Designing a minibinder against a Steroidobacter lipoprotein

The target is an ABC-type transport auxiliary lipoprotein component domain-containing protein from Steroidobacter denitrificans. Its site is made mostly of loops and strands, mixing arginines and tyrosines with small nonpolar residues. Every structure and outcome here is inferred by computation, not observed.

The target sequence: MPDAGEALSRAGRSAASGSWLRIGRRKPLAWLMIPAMLLSACSGSLLESDLPVNTIYVLAPAAPDPALRDESLSGAAGIDLSIARPHLAPGLDTDRIGVLTGRRLDYYRAVRWGAPAAEVLQSLLIDSLRDQQLFNSVSSERARIGGAYLLDIDVRDFQAEYTGETAAPTAQIYFTARLIRVADRKLVRTFSIHARRQAARNRMGAVVGAFESAGQQAALSLARQVSASIASDLQRSGGEPDF

The starting binder, 65 residues long: MRVVAITELNGRTEREEFDVASDDELDAAILEAIEDDPDNLSIPPGIIARYESEDGELVITWRRA

The predicted pose of the binder on its target:
Amino acid sequence: MPDAGEALSRAGRSAASGSWLRIGRRKPLAWLMIPAMLLSACSGSLLESDLPVNTIYVLAPAAPDPALRDESLSGAAGIDLSIARPHLAPGLDTDRIGVLTGRRLDYYRAVRWGAPAAEVLQSLLIDSLRDQQLFNSVSSERARIGGAYLLDIDVRDFQAEYTGETAAPTAQIYFTARLIRVADRKLVRTFSIHARRQAARNRMGAVVGAFESAGQQAALSLARQVSASIASDLQRSGGEPDF
Amino acid sequence: MRVVAITELNGRTEREEFDVASDDELDAAILEAIEDDPDNLSIPPGIIARYESEDGELVITWRRA
Repeated sequence: MPDAGEALSRAGRSAASGSWLRIGRRKPLAWLMIPAMLLSACSGSLLESDLPVNTIYVLAPAAPDPALRDESLSGAAGIDLSIARPHLAPGLDTDRIGVLTGRRLDYYRAVRWGAPAAEVLQSLLIDSLRDQQLFNSVSSERARIGGAYLLDIDVRDFQAEYTGETAAPTAQIYFTARLIRVADRKLVRTFSIHARRQAARNRMGAVVGAFESAGQQAALSLARQVSASIASDLQRSGGEPDF
Repeated sequence: MRVVAITELNGRTEREEFDVASDDELDAAILEAIEDDPDNLSIPPGIIARYESEDGELVITWRRA
């Protein structure tokens, strides 16, 4: 067995035998004296398997925006806000990363979100709005601290979009948010939030970066509109929520 | 499902066909081929997946047969 052929076959043939890659690592430089008794290398994870797990991508929340905080002085600072689990369009509420080409929805292979997309978006929005420090608290609807206001969100778009034969897709995020005053269940306002970012190139790292940037932009836009609407609603009621 | 993988490495082209019984098997085959470099994976329209290493020396395209 020539060493050059072995190196080339690894580079060119690794597609066919992922298990040999791991076993090859557990038997690296095995002098072909197969240390068959090196099963100890697998001892801790033999049944949990070395089966490749899809790469999991996460989306960072929006950083604090000082301009946004300055714009919303005294607005909603005393208010507890709840964000319900978003309702996603059919086919989007999965841990797979959606890809739209014309009218066909597909998913990227071998990669995933860390949770269903609804939960990914919910967490991004909660963390982003919390980090802006415009409210007393921001939490899911399941938190023990009930919000005075609730966001109910319907998501139309949360996918990468290819338009023809361009090399790089656009991350498209579109949702409507309904701001509900909890005490009397009144609809205060509805917002449409659009964000899109073209990926720097047609590569998953750049595509996820585009989702992250679009998500952060959407979160900041939502934070601005929600804080302004709560502030306006409080002024109309003399600054005290109705019970 | 019958899958065709076309591998280009340093100007050499190789074609492989294989069957997968599930999406998990297909994903595992892709992950093995790209040696834990998923950031360079993508889906151009009309194919299952494409990988291109950062230096461009390795290109793999997966299609349905």

The binder meets the site with its first helix, the long loop that follows, and its third strand. Each step makes replacements in the incumbent, the best binder so far, and is judged against it.

Are Asp39Glu and Glu52Pro likely to strengthen binding? No, they probably weaken it greatly, and the incumbent stays. Binder Asp39, in the long loop, hydrogen-bonds to target Tyr57 and the backbone of Met204 and Gly205, while Glu52, in the third strand, salt-bridges target Arg203. The variant cannot be placed reliably on the target. Proline removes both a charge and a backbone NH, a plausible cause, though this step cannot separate the replacements.

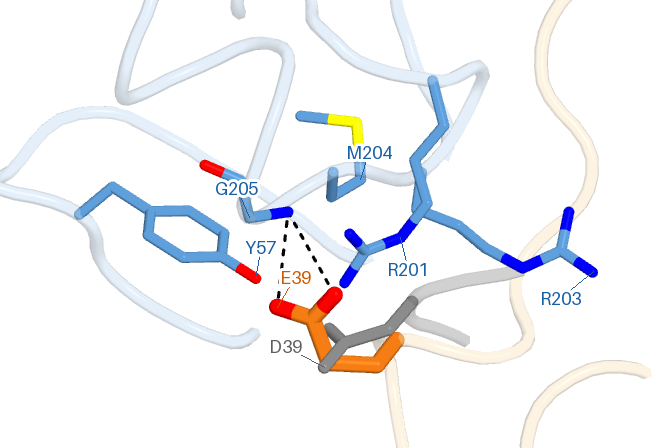
Asp39Glu near target Tyr57, Arg203, Met204 and Gly205, with the old side chain gray, the new one orange and target residues blue. Here and below, any dashes link polar atoms that lie close in one sampled model; the text goes by what most predictions agree on, which may be fewer bonds.

Is binding impaired by Leu31Ile and Pro38Ala? Not at all; it is predicted to improve, and both enter the incumbent. On the helix, Leu31 touches only target Ala110, whereas Ile31 also reaches Pro52, Val53 and Asn54 as the binder shifts. Loop residue Ala38 rests on target Thr55 just as proline does. Broader packing or a freer loop could explain the gain.

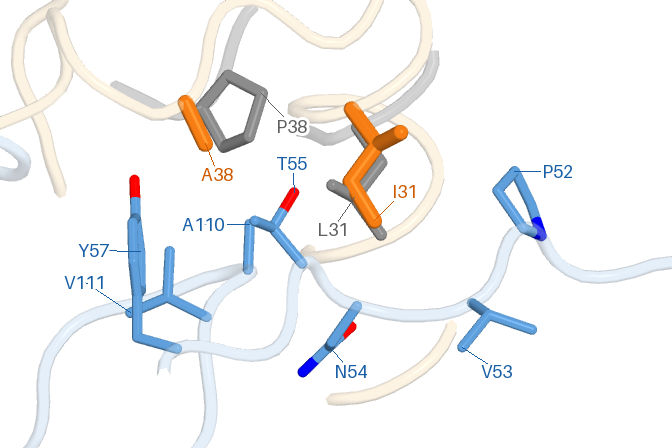
Leu31Ile and Pro38Ala beside target Pro52, Val53, Asn54, Thr55 and Ala110.

Does the variant with Ser42Leu and Ile43Leu bind more tightly or more loosely? More loosely, by prediction, so it is dropped. Loop residue Ser42 hydrogen-bonds to the backbone of target Asn202; leucine can only lie against Asn202 and Arg203. Leu43 keeps target Tyr108 and adds Val99, but binder Asp27 packs less closely with target Arg109. The added nonpolar contact apparently does not repay the disturbance.

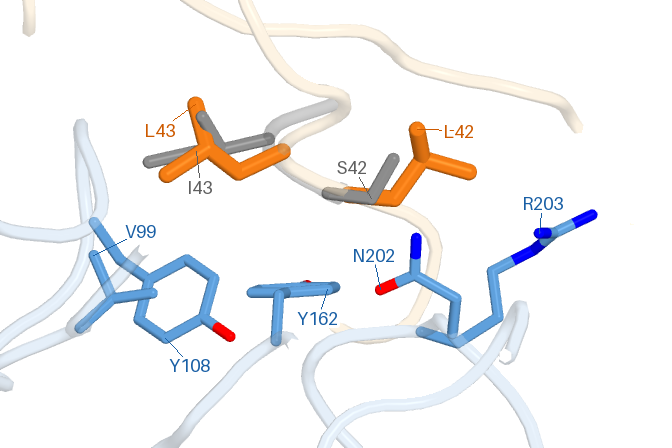
Ser42Leu and Ile43Leu with target Val99, Tyr108, Asn202 and Arg203.

Would Ser42Asn and Ile48Asn hurt the binder's grip? Yes, modelled binding weakens sharply, and neither is kept. Asn42 preserves serine's hydrogen bond to target Asn202. In the third strand, however, Ile48 lies against target Arg109, which Asn48 hardly reaches, and binder Ile31 leaves target Asn54. Arginine's long hydrocarbon stem suits a nonpolar neighbour, making Asn48 the likelier culprit.

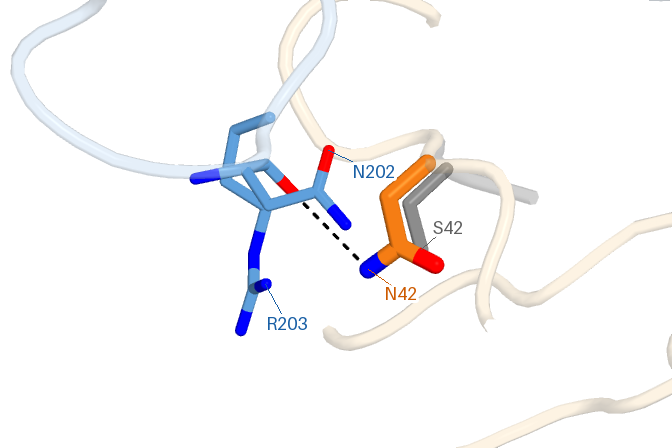
Ser42Asn beside target Asn202 and Arg203.

Would Pro44Arg and Arg63Val make a stronger or a weaker candidate? Stronger, the prediction suggests, and both are carried forward. Loop position 44 only grazes target Asn202 before and after, and position 63, in the fourth strand, makes no lasting contact. The backbone of binder Ile43 gains a hydrogen bond to Asn202, so the benefit may come indirectly, from the loop resettling.

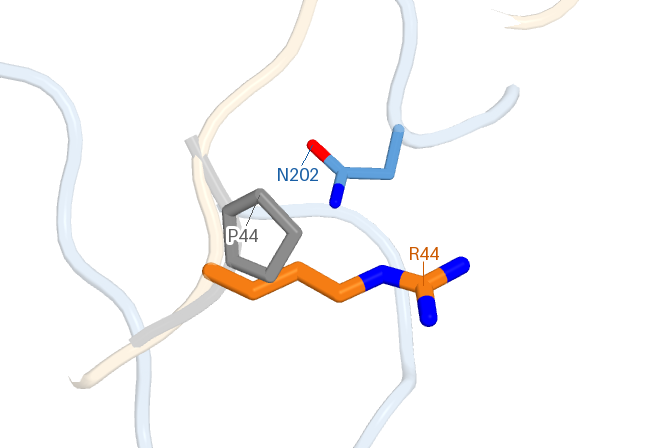
Pro44Arg beside target Asn202.

Are Asp27His and Glu35Thr likely to strengthen binding? No, they probably weaken it severely, and both are discarded. From the helix, Asp27 salt-bridges target Arg96 and Arg109 and hydrogen-bonds to Asn54 and the Ala110 backbone. Histidine retains only the Asn54 bond and some packing, and binder Asp23 also loses Arg109. Loop position 35 gives up just a glancing contact with target Arg22, so the missing carboxylate at 27 is the more plausible cause.

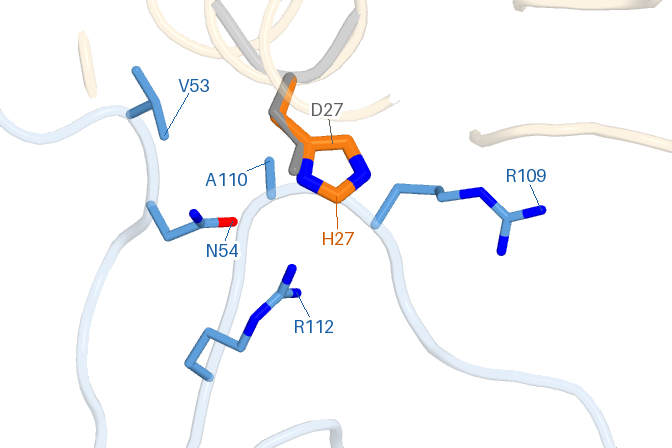
Asp27His among target Asn54, Arg109, Ala110 and Arg112.

Is binding impaired by Asp23Phe and Ala29Tyr? No, it is predicted to be preserved, and the incumbent stands. On the helix, Phe23 still lies against target Arg109 but forfeits aspartate's salt bridge and backbone hydrogen bond. Position 29 has no stable contact either way. Binder Asp24 picks up a salt bridge to target Arg96, which may compensate.

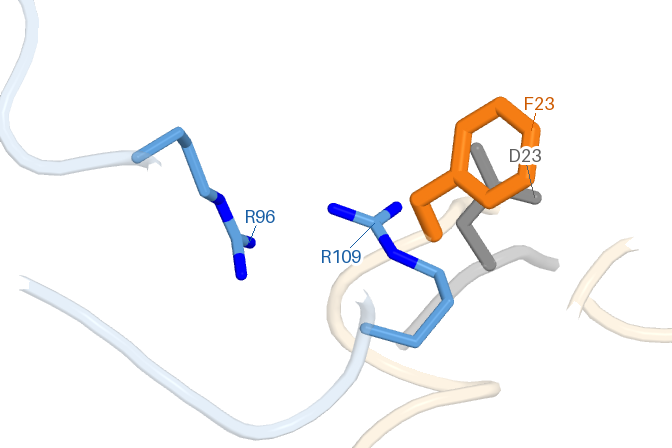
Asp23Phe with target Arg96 and Arg109.

Do Glu32Ile and Ile47Thr tighten or loosen binding? They tighten it in the model, and both join the incumbent. Unlike glutamate here, helix residue Ile32 settles against target Pro52; loop position 47 stays out of contact. Binder Ser42 gains a bond to the target Asn202 backbone and Pro45 meets target Tyr162, while a few helix contacts lapse, including Asp27's bridge to target Arg96. The gain may reflect this overall reseating more than either side chain.

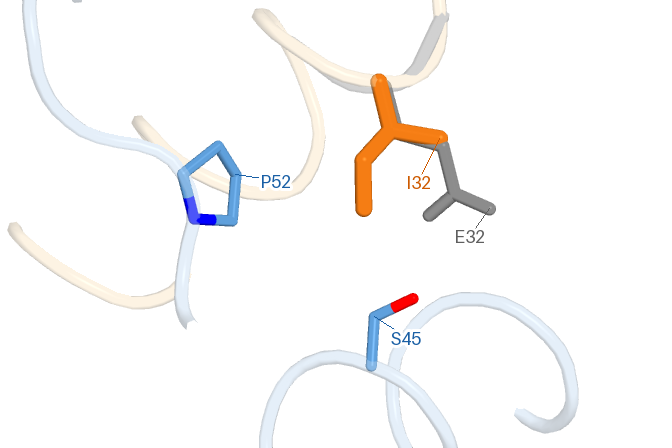
Glu32Ile near target Ser45 and Pro52.

Would Thr13Ile and Asp39Phe hurt the binder's grip? Yes, predicted binding falls steeply, so they are rejected. Position 13, in the second strand, has no regular contact. Phe39 leans on target Ala110 and Met204 but abandons aspartate's hydrogen bonds to Tyr57, Met204 and Gly205. Binder Ala38, Asn40 and Leu41 lose their holds on target Thr55, Arg203 and Met204. A bulky ring with no polar group seems to dislodge this whole stretch.

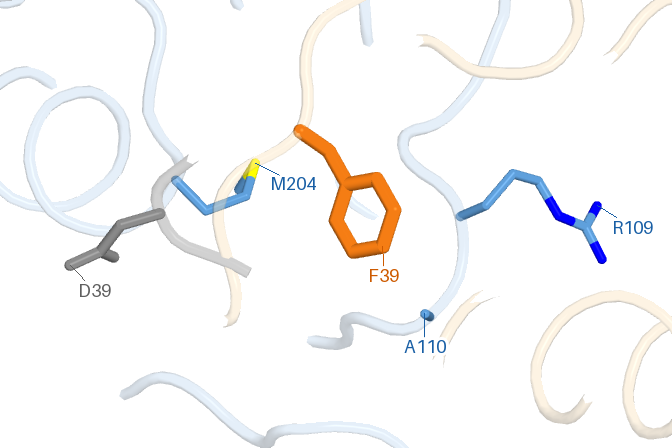
Asp39Phe with target Arg109, Ala110 and Met204.

Would Asp23Ser and Ala29Tyr make a stronger or a weaker candidate? Neither; predicted binding is equivalent, and they are not adopted. Ser23 trades the salt bridge to target Arg109 for hydrogen bonds, and Tyr29 now reaches target Leu39. With phenylalanine also tolerated, position 23 appears not to need its charge.

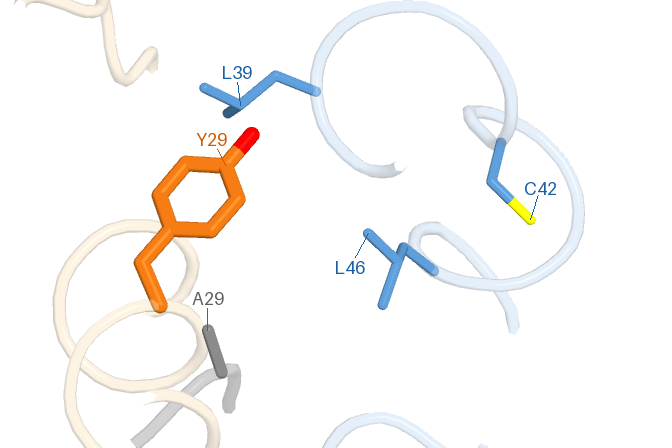
Ala29Tyr near target Leu39, Cys42 and Leu46.

Are Glu14Lys and Ile32Lys likely to strengthen binding? No, they are probably neutral, leaving the incumbent in place. In the second strand, Lys14 loses faint contacts with target Pro28 and Leu29. Lys32 leaves target Pro52, while binder Asp23 regains a backbone bond to target Arg109. Ile32's packing therefore looks dispensable.

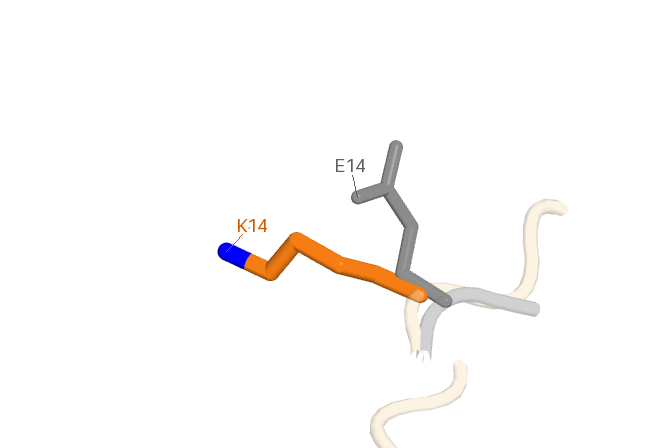
Glu14Lys, with no target residue near enough to draw.

Is binding impaired by Glu17Val and Leu41Tyr? Yes, heavily in the prediction, and neither is retained. Position 17, in the second strand, stays clear of the target. Loop residue Tyr41 keeps leucine's backbone pairing with target Met204, adds packing on Arg109, Val111 and Met204, and bonds to the Arg109 backbone. Yet binder Pro45 leaves target Thr101, Ala49 leaves target Arg109, and Ser42 rearranges its hydrogen bonds. The larger ring may win its contacts by levering its neighbours out of place.

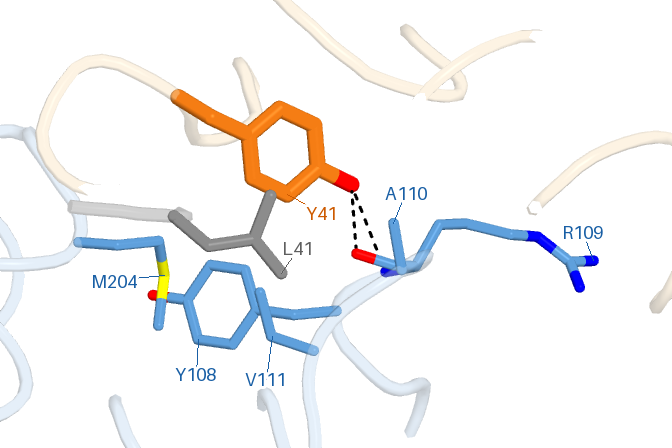
Leu41Tyr among target Tyr108, Arg109, Val111 and Met204.

With Pro45Asn and Glu54Tyr, is binding tighter or looser? It is computed to be far looser, so the incumbent remains. Loop residue Pro45 nests against target Thr101 and Tyr162, whereas asparagine merely brushes Thr101. Glu54, just past the third strand, salt-bridges target Arg201 and Arg203, which uncharged tyrosine cannot do. Binder Glu52 also loses its backbone bond to Arg203. Either lost packing or lost charge pairing could be responsible.

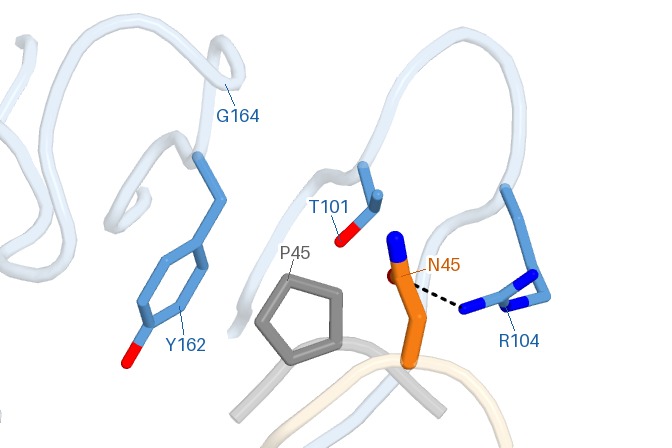
Pro45Asn near target Thr101, Arg104, Tyr162 and Gly164.

Would Leu9Phe and Glu25Ala hurt the binder's grip? No, binding is expected to hold steady, and the incumbent is unchanged. Neither position 9, in the first strand, nor position 25, in the helix, engages the target consistently before or after.

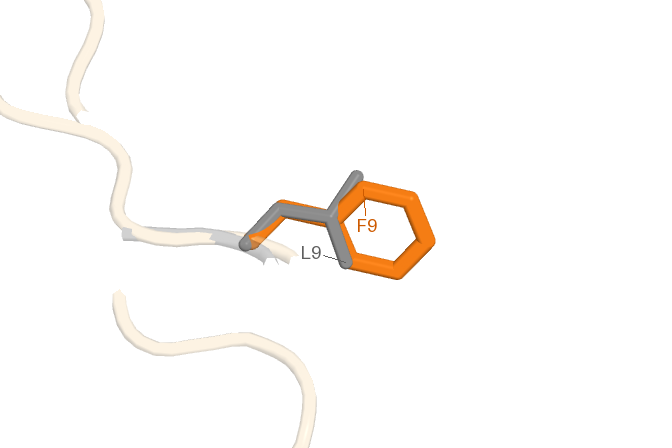
Leu9Phe, with no target residue within drawing range.

Would Leu9Phe and Arg15Tyr make a stronger or a weaker candidate? Neither; the model rates it about equal, and it is set aside. Position 15, in the second strand, likewise lacks a stable partner, so the new aromatic rings seem to have nothing to grip.

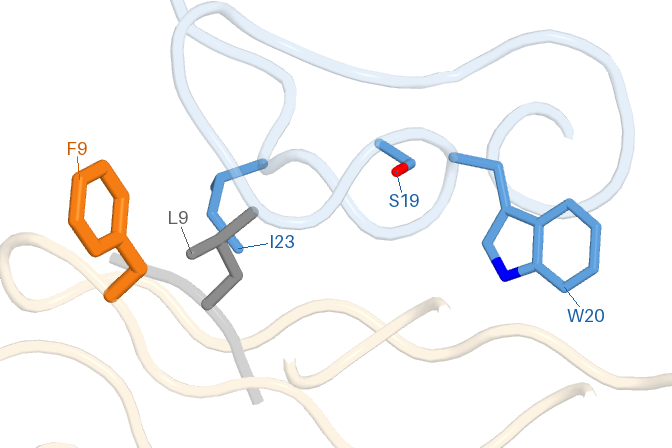
Leu9Phe near target Ser19, Trp20 and Ile23.

Are Glu16Asp and Asp39Glu likely to strengthen binding? No, the effect is probably neutral, and they are not kept. Position 16, in the second strand, moves from target Ile34 to Ala36. Glu39 still hydrogen-bonds to target Tyr57 and pairs its backbone with Met204 and Gly205, though binder Glu54 loses its bridge to target Arg203. Either acid apparently serves at 39, which points to Glu52Pro as the trouble in the first step, although the incumbent has since changed.

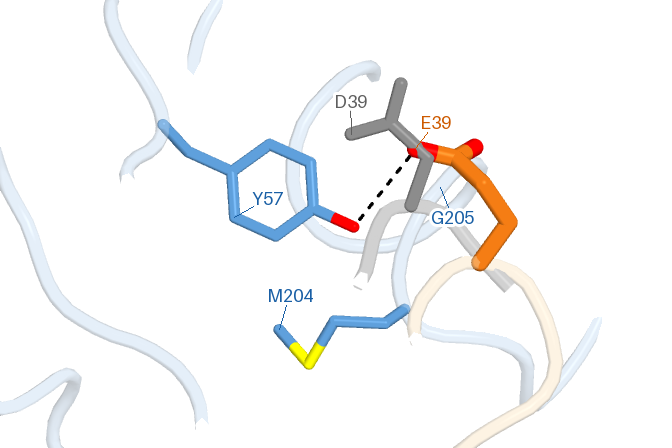
Asp39Glu with target Tyr57, Met204 and Gly205.

Is binding impaired by Ala29Val and Ile43Met? No, modelled binding is maintained, and the incumbent holds. Val29 makes a new contact with target Leu38. Met43 keeps isoleucine's packing on target Tyr108 and Tyr162 and its backbone bonds to Tyr162 and Asn202, while adding Val99. A flexible nonpolar chain seems to fit, but the extra contacts bring no evident gain.

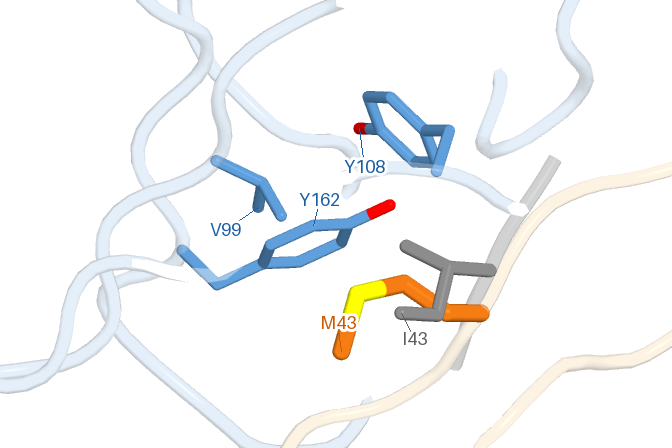
Ile43Met among target Val99, Tyr108 and Tyr162.

Do Ile31Ala and Ile32Glu tighten or loosen binding? Neither; it is predicted to be about the same, so they are not carried forward. Ala31 only skims target Pro52 and Ala110, where isoleucine packs, but Glu32 stays against Pro52 and binder Ile30 moves onto Ala110. Binder Ser42 loses its bond to target Asn202, and Pro45 leaves target Tyr162. This tolerance cautions against crediting either isoleucine for the earlier gains.

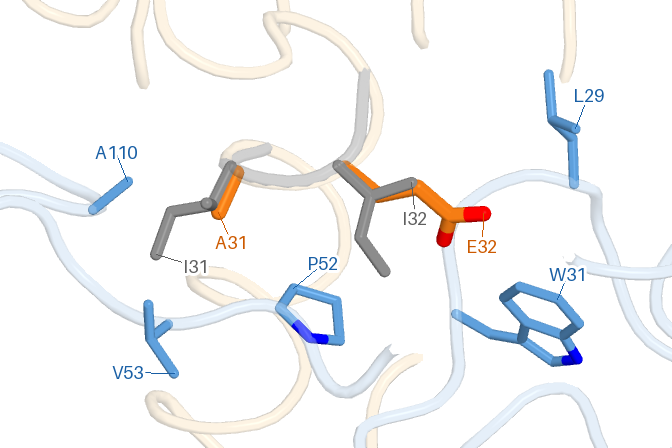
Ile31Ala and Ile32Glu near target Pro52, Val53 and Ala110.

The best design overall carries Leu31Ile, Glu32Ile, Pro38Ala, Pro44Arg, Ile47Thr and Arg63Val. Its interface is confidently modelled, and it is predicted to bind far better than the start.

Its sequence: MRVVAITELNGRTEREEFDVASDDELDAAIIIAIEDDADNLSIRPGTIARYESEDGELVITWVRA

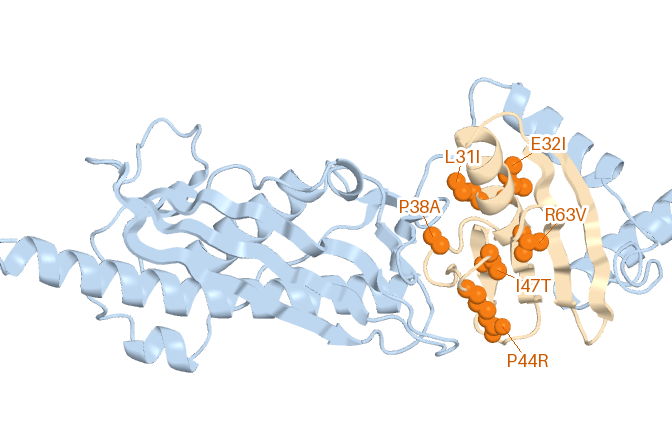
The final complex, with the target pale blue, the binder pale orange and side chains that differ from the start as orange spheres.

What does this target want from a binder? Since the replacements came in pairs, single positions are judged by inference. The predictions favor acids facing its arginines: binder Asp27 at target Arg109, and binder Glu52 and Glu54 at target Arg203 and Arg201. They favor aspartate or glutamate at binder position 39, bonding to target Tyr57 while the loop's backbone pairs with target Met204 and Gly205. Around these, they favor binder Leu41 and Ser42, isoleucine or methionine at 43 against target Tyr108 and Tyr162, Pro45 against target Thr101, and Ile48 along target Arg109.

Binder positions 23, 29, 31 and 32 appear forgiving. The predictions argue against aromatic rings at 39 or 41, proline at 52, asparagine at 45 or 48, and removing the charge at 27 or 54. New contacts seem to be of little use when they unseat the long loop.